# Tuning an antibody against an SRPBCC protein

The target is an SRPBCC domain-containing protein from Hyphomonadaceae.

Target sequence: MLDPIIKTVTLDTTPARAFELFTQRISDWWPLTTHSVISGRGDTSVNVQFEPFEGGRLYETSDTGETEDWGSVSVWKPGEQVSFTWHPGNDPDKATQIDVTFQRADAGGTQVTLTHSNWEQLGDLAEREHAGYSPGWDQVFHAGFETFAKRELATA

Starting antibody Fv, numbered sequentially along each chain: VH: EVQLVESGGGLVQPGGSLRLSCAASGFTFSDYNIHWVRQAPGKGLEWVARIYPGNGNTRYADSVKGRFTISADTSKNTAYLQMNSLRAEDTAVYYCARDKSPLIFDGFLKVYWGQGTLVTVSS VL: DIQMTQSPSSLSASVGDRVTITCRASQDGPEPIPNALAWYQQKPGKAPKLLIYWASTLQSGVPSRFSGSGSGTDFTLTISSLQPEDFATYYCQQYENGSWTFGQGTKVEIK

Predicted structure:
């Protein structure tokens, strides 16, 4: 059984603001030109968004209005947690799980933790995909989200 | 397990035409981009064209636009490069390569290169 | 469109030396762009071999003496202790929206 992938950042802000930056602002920091089902097939992805409720979608939209689902929201607790299944370009019945938590840090600020689990859902592909997602989240979560969030918090 | 085998290279006169093939195996052909990259003798790598066989979308380098056509036949797991109006400067080893469609984004490109086929454009 | 400029065009170094190759992208917007940059090694008569992707992530099976760094427009490939098998030509490559752009290459000679 493969261990969850865990990525953590501490932001100088409140949990509510960190939640907003991660969720409502996802289209501003997700690298849609490289990490997208739509872009991977040579089309243009222009937006990604959460539907802000349990059972809602996480999905991207092309410049012609076509959509691609990445997952379904399983937990929506503003300022505390967003969780969703993860199956971009794949069968929803074989989805992995992503949990993002927002907790006050002891030294101040907010610790944002992304956990990617349920790798057994991928069967024989689990080890290969796990090995790829570990550095992949460094690009998306650290180079994307963390960089964007720190810039937003330091400026107007 | 993954293989890309180029074929169709050879000697051709300026102004002539040639079609290269890239036969793919060991992966789901429609899920990956297929690229053609060329390398003139003693020179660097030059990207030529790309197709996504899943939807047929293409891109071309400016140096070949209007003369070359990339295509794919998903029933044969094969991509093609139709080269028309060939010039001496098109002389090169032509590689096909695939890269990862980010259907499940993983952190590595999953690039695989074929061995290349030589095209010589000469009188 | 993106243009990639490598420096130097060639270099000679001894076994055990630290070698640094740079790559500069000509496109830089007001917003951060993804680090969609790879490094390849090519030996004579062979297809290119992927070393580094996403600017700094080491491909599986590549020796740890290879490393990549940089972001935005300036990127670096480092070989921490050059080995005889590292004599080759090295290329940077940008890969965004399914298009590829290569640097002109850097030839590394062992001396």

All structures and binding outcomes here are computed rather than measured.

## 1. What does heavy Asn57Ala do?

It is predicted to weaken binding, so the starting design remains the template, our running best. The swap removes a polar amide from CDR-H2, but neither design has a reliable pose to explain the result.

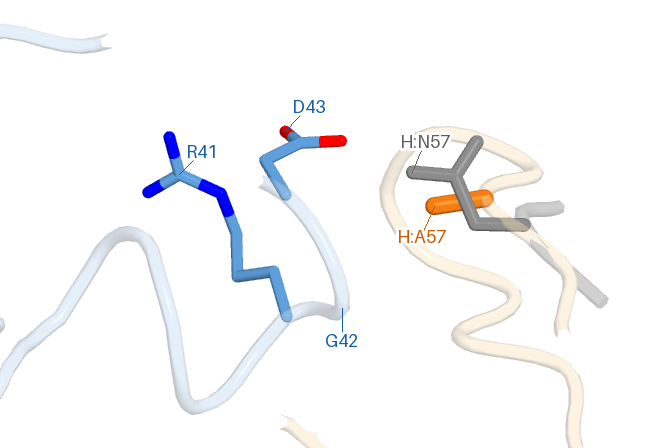
Heavy Asn57Ala near target Arg41, Gly42 and Asp43, with the old side chain gray, the new one orange and the target blue. Throughout, dashed lines are the polar contacts of just the one model drawn; the description keeps to bonds found in a majority of the models.

## 2. How does light Pro32Asn + Gly98Gln fare?

This mutant is predicted to bind more tightly and becomes the template. A credible pose emerges: in CDR-L1, Asn32 hydrogen-bonds to the backbone of target Asp28, Trp29 and Trp30, while Gln98 in CDR-L3 bonds to that of target Asp43. Both amides offer side-chain donors that proline and glycine lack, so either could be responsible.

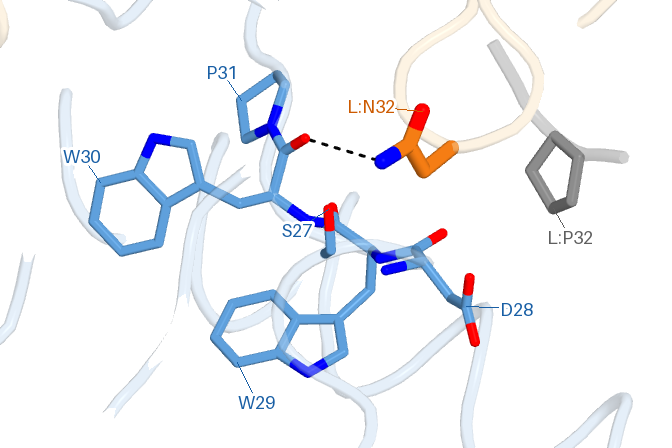
Light Pro32Asn near target Asp28, Trp29 and Trp30, with the old binder laid onto the new pose.

## 3. What about heavy Asn55Arg + Ile104Phe + Phe105Leu + Phe108Arg?

Predicted binding is about the same, and the template stays. Heavy Arg55 trades hydrogen bonds for a salt bridge with target Glu66, but sits near the like-charged target Arg41. In CDR-H3, Phe104 loses isoleucine's contacts with target Trp70 and Trp86, Leu105 keeps most of its neighbors, and Arg108 bonds to the target Arg128 backbone. Gains and losses may cancel.

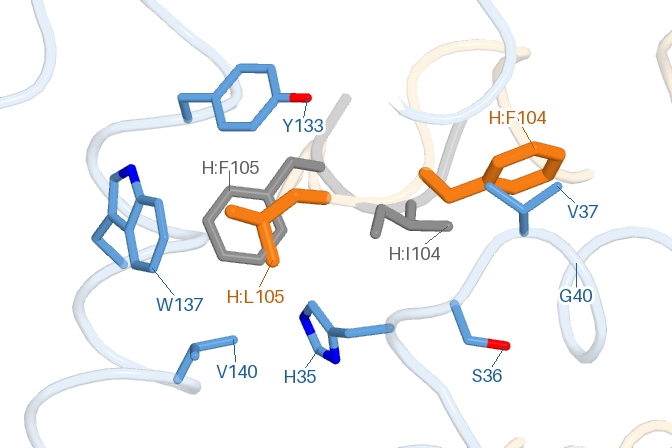
Heavy Ile104Phe + Phe105Leu among target His35, Val37, Tyr133 and Trp137.

## 4. What happens with heavy Leu103Phe + Gly107Ile?

The pair is disfavored by the calculation and dropped. In the template, heavy Leu103 only grazes the target loop from Pro88 to Asn90, and heavy Gly107 brushes target Gly132. Extra bulk may fit poorly, but the mutant's pose is too uncertain to tell.

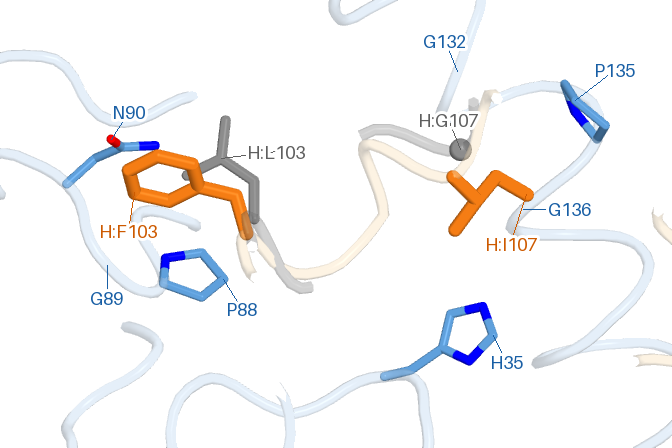
Heavy Leu103Phe + Gly107Ile near target Pro88, Asn90 and Gly132.

## 5. How does heavy Arg50Tyr + Tyr52Asp + light Ile33Phe compare?

It is far inferior by the score, so the template stands. Before the swaps, heavy Arg50 skims target Gly42, heavy Tyr52 rests on target Arg41, and light Ile33 lies against target Pro31 and Gln139. Disturbing that packing may be costly, though the mutant has no dependable pose to inspect.

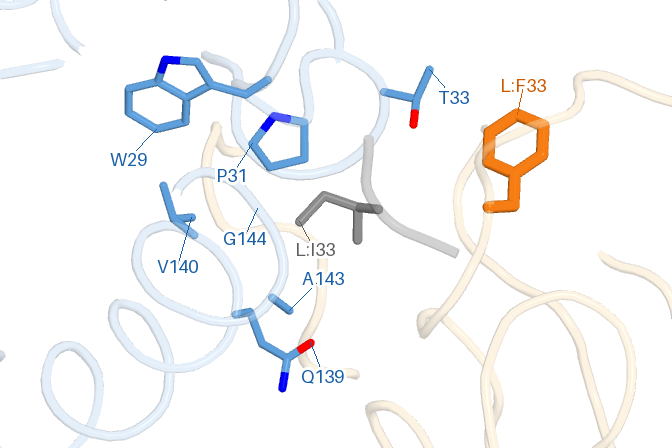
Light Ile33Phe near target Pro31 and Gln139, with the mutant laid onto the template's pose.

## 6. What comes of heavy Leu103Asn + light Glu31Asp?

The mutant is about level by the score and is not kept. Heavy Asn103 gains a hydrogen bond to target Glu129, while light residue 31 has no steady partner before or after. Losses elsewhere, including the bond from light Asn32 to target Asp28, may offset the gain.

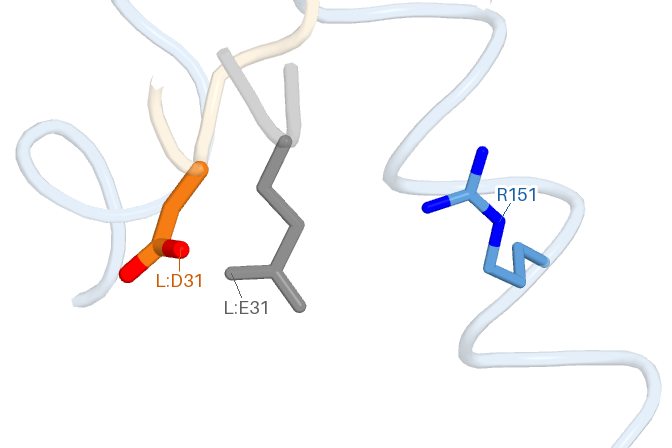
Light Glu31Asp with target Arg151.

## 7. What does heavy Asp106Asn + Phe108Leu + light Asn32Pro + Gln98Gly do?

It is predicted to weaken binding greatly and is discarded. The swaps remove heavy Asp106's negative charge near target Glu129, heavy Phe108's ring against target Arg128 and Ala131, and the light amides that held the target backbone. The pose becomes uncertain again, plausibly because those amides are gone, though the heavy swaps may contribute.

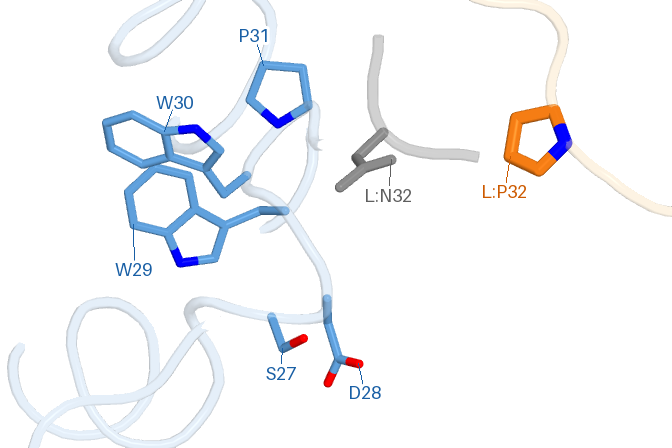
Light Asn32Pro near target Asp28, Trp29 and Trp30, with the mutant laid onto the template's pose.

## 8. How about light Glu31Asp + Ile33Gly + Pro34Val?

This mutant is predicted to bind far more tightly and becomes the template. In a shifted pose, light Asp31 hydrogen-bonds to target Thr33, and light Val34 nestles against target Pro31 and Ala143. Neither position had a steady contact before. Light Gly33 gives up isoleucine's packing, but its flexibility may let its neighbors settle. The credit belongs to the set.

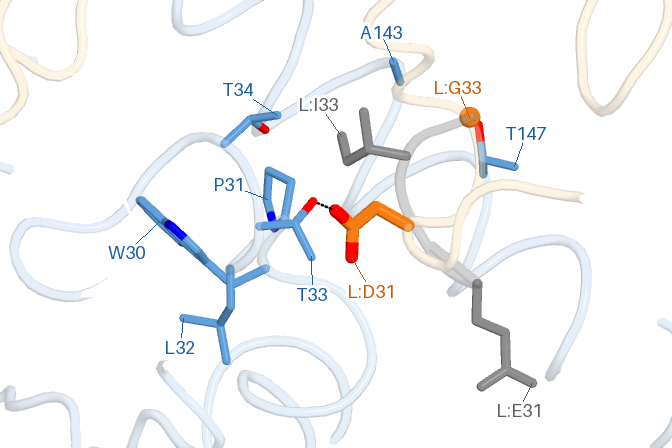
Light Glu31Asp + Ile33Gly near target Pro31, Thr33 and Ala143.

## 9. What follows from heavy Pro102Asn + light Gly33Glu + Val34Trp?

The combination is strongly disfavored by the calculation and set aside. Light Glu33 gains a salt bridge with target Arg151, but light Trp34 loses valine's contact with target Ala143, and heavy Asn102 hardly reaches target Gly40, where proline rested. The new charge pair apparently cannot make up for a poorer fit.

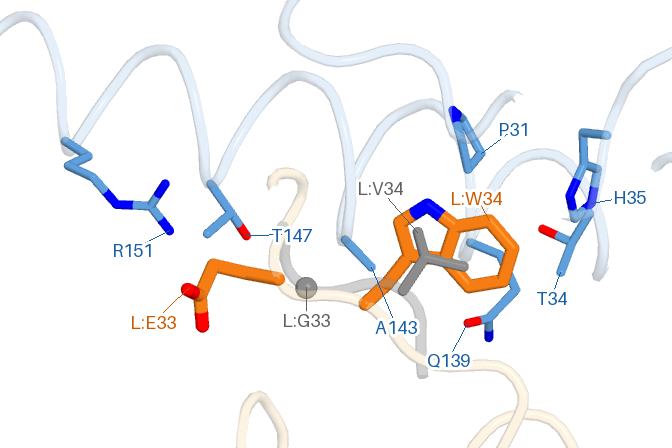
Light Gly33Glu + Val34Trp near target Pro31, Thr34, Thr147 and Arg151.

## 10. How does heavy Asp106Asn + Gly107Arg + light Asn32Tyr fare?

It is predicted to bind far more weakly, leaving the template unchanged. The pose shifts, and target Gly132 loses both its packing with heavy residue 106 and its backbone hydrogen bond with heavy residue 107, which now leans on target Pro135. Light Tyr32 loses asparagine's bonds to target Asp28 and Arg151. Small residues may suit these close approaches better.

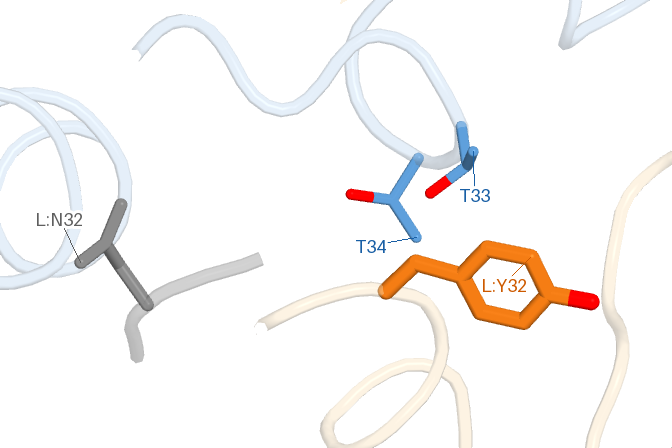
Light Asn32Tyr near target Thr33 and Thr34, with the old binder laid onto the new pose.

## 11. What is the effect of heavy Phe108Leu + light Asp31Thr?

The pair is inferior by the score and is not carried forward. Heavy Leu108 still touches target Gly132 but loses Ala131 and Pro135. Light Thr31 stays against target Pro31 without aspartate's hydrogen bond to target Thr33. Either loss could matter.

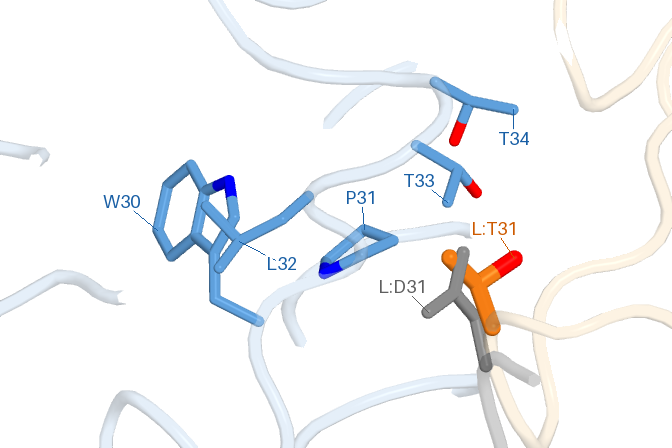
Light Asp31Thr beside target Pro31 and Thr33.

## 12. What does light Ser56Asn do?

It is predicted to strengthen binding and joins the template. Neither side chain at this CDR-L2 position steadily touches the target, so direct contacts do not explain the gain. Elsewhere, light Asn97 gains a hydrogen bond to target Ser39, and heavy Asn57 loses its packing against target Gly42.

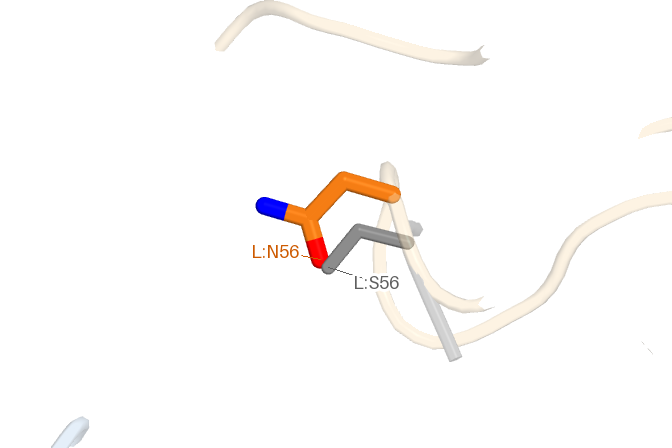
Light Ser56Asn, with no target residue close enough to draw.

## 13. What happens with light Asn32Pro + Gln98Gly alone?

The reversal is far inferior by the score and is rejected. In the template, light Asn32 now bonds to target Arg151 and the Gly144 backbone, and light Gln98 to the target Asp43 backbone. These bonds vanish and the pose shifts. The pair thus seems important even though light Asn32 has changed partners.

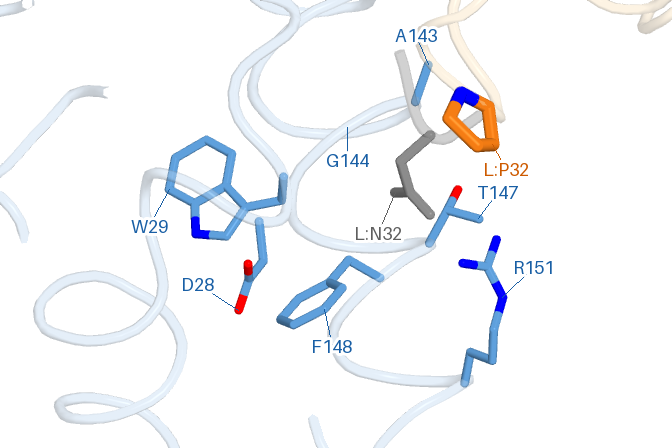
Light Asn32Pro near target Gly144, Phe148 and Arg151.

## 14. What about heavy Leu103Asn + Lys110Ile + light Ala36Val + Ser99Thr?

This mutant is favored by the calculation and becomes the template. As the pose shifts, heavy residue 103 leaves target Gly89 and Asn90, and its new amide hydrogen-bonds to target Glu129 and Tyr133. The other swapped positions make little or no contact. Still, heavy Leu103Asn was part of a tie in mutant 6, so it cannot take sole credit.

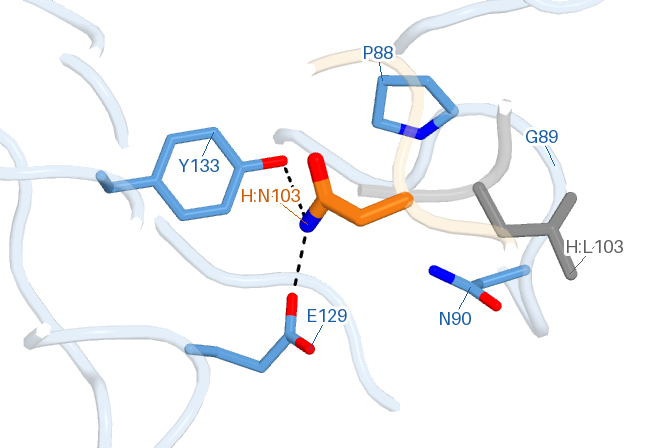
Heavy Leu103Asn among target Gly89, Asn90, Glu129 and Tyr133.

## 15. How does heavy Asp99Gly + Phe108Leu + Val111Gly compare?

It is superior by the score and is kept. Heavy Phe108 lies against target Thr34 and His35 in the template, whereas Leu108 meets target Thr34, Ser39 and Gly40. Heavy positions 99 and 111 have no steady contact before or after, but glycines may help CDR-H3 adjust, and heavy Ile104 gains a backbone bond to target Ser36. Heavy Phe108Leu also appears in disfavored mutants, so its value may depend on context.

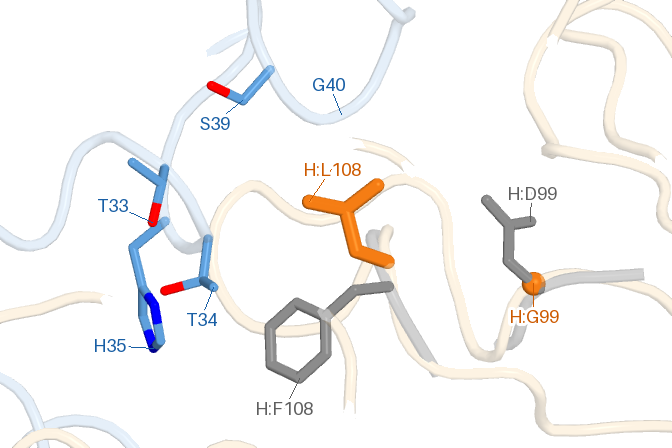
Heavy Asp99Gly + Phe108Leu with target Thr34, His35, Ser39 and Gly40.

## What this target wants from a binder

Mutant 15 is the best overall, with a confidently modelled interface and far tighter predicted binding than the start.

Final sequence: VH: EVQLVESGGGLVQPGGSLRLSCAASGFTFSDYNIHWVRQAPGKGLEWVARIYPGNGNTRYADSVKGRFTISADTSKNTAYLQMNSLRAEDTAVYYCARGKSPNIFDGLLIGYWGQGTLVTVSS VL: DIQMTQSPSSLSASVGDRVTITCRASQDGPDNGVNVLAWYQQKPGKAPKLLIYWANTLQSGVPSRFSGSGSGTDFTLTISSLQPEDFATYYCQQYENQTWTFGQGTKVEIK

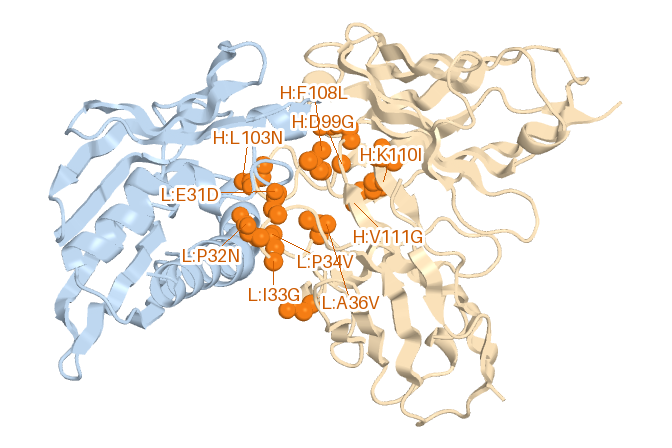
The final complex, with the target pale blue, the binder pale orange and side chains that differ from the start as orange spheres.

The predictions favor a hydrophobic CDR-H3 tip among the target's aromatic residues: heavy Ile104 against target Trp70 and Trp86, and heavy Phe105 against target Trp30, Tyr133 and Trp137. Beside it, polar heavy Asn103 pairs with target Glu129 and Tyr133. In CDR-H2, Tyr52, Asn55 and Asn57 supply hydrogen bonds to the target stretch from Arg41 to Asp43.

On the light chain, the predictions favor amides at 32 and 98 that can bond to the target backbone, although their benefit is established only as a pair. They also favor a compact CDR-L1, with Asp31 bonding to target Thr33, a flexible Gly33, and a small hydrophobic Val34 against target Pro31 and Ala143. Light Asn56 is favored without a steady contact.

The calculations argue against removing the light amide pair or trimming heavy Asn57 to alanine. Bulky aromatics at light 32 to 34 and large side chains at heavy 107 also look best avoided, though each was tried only alongside other swaps.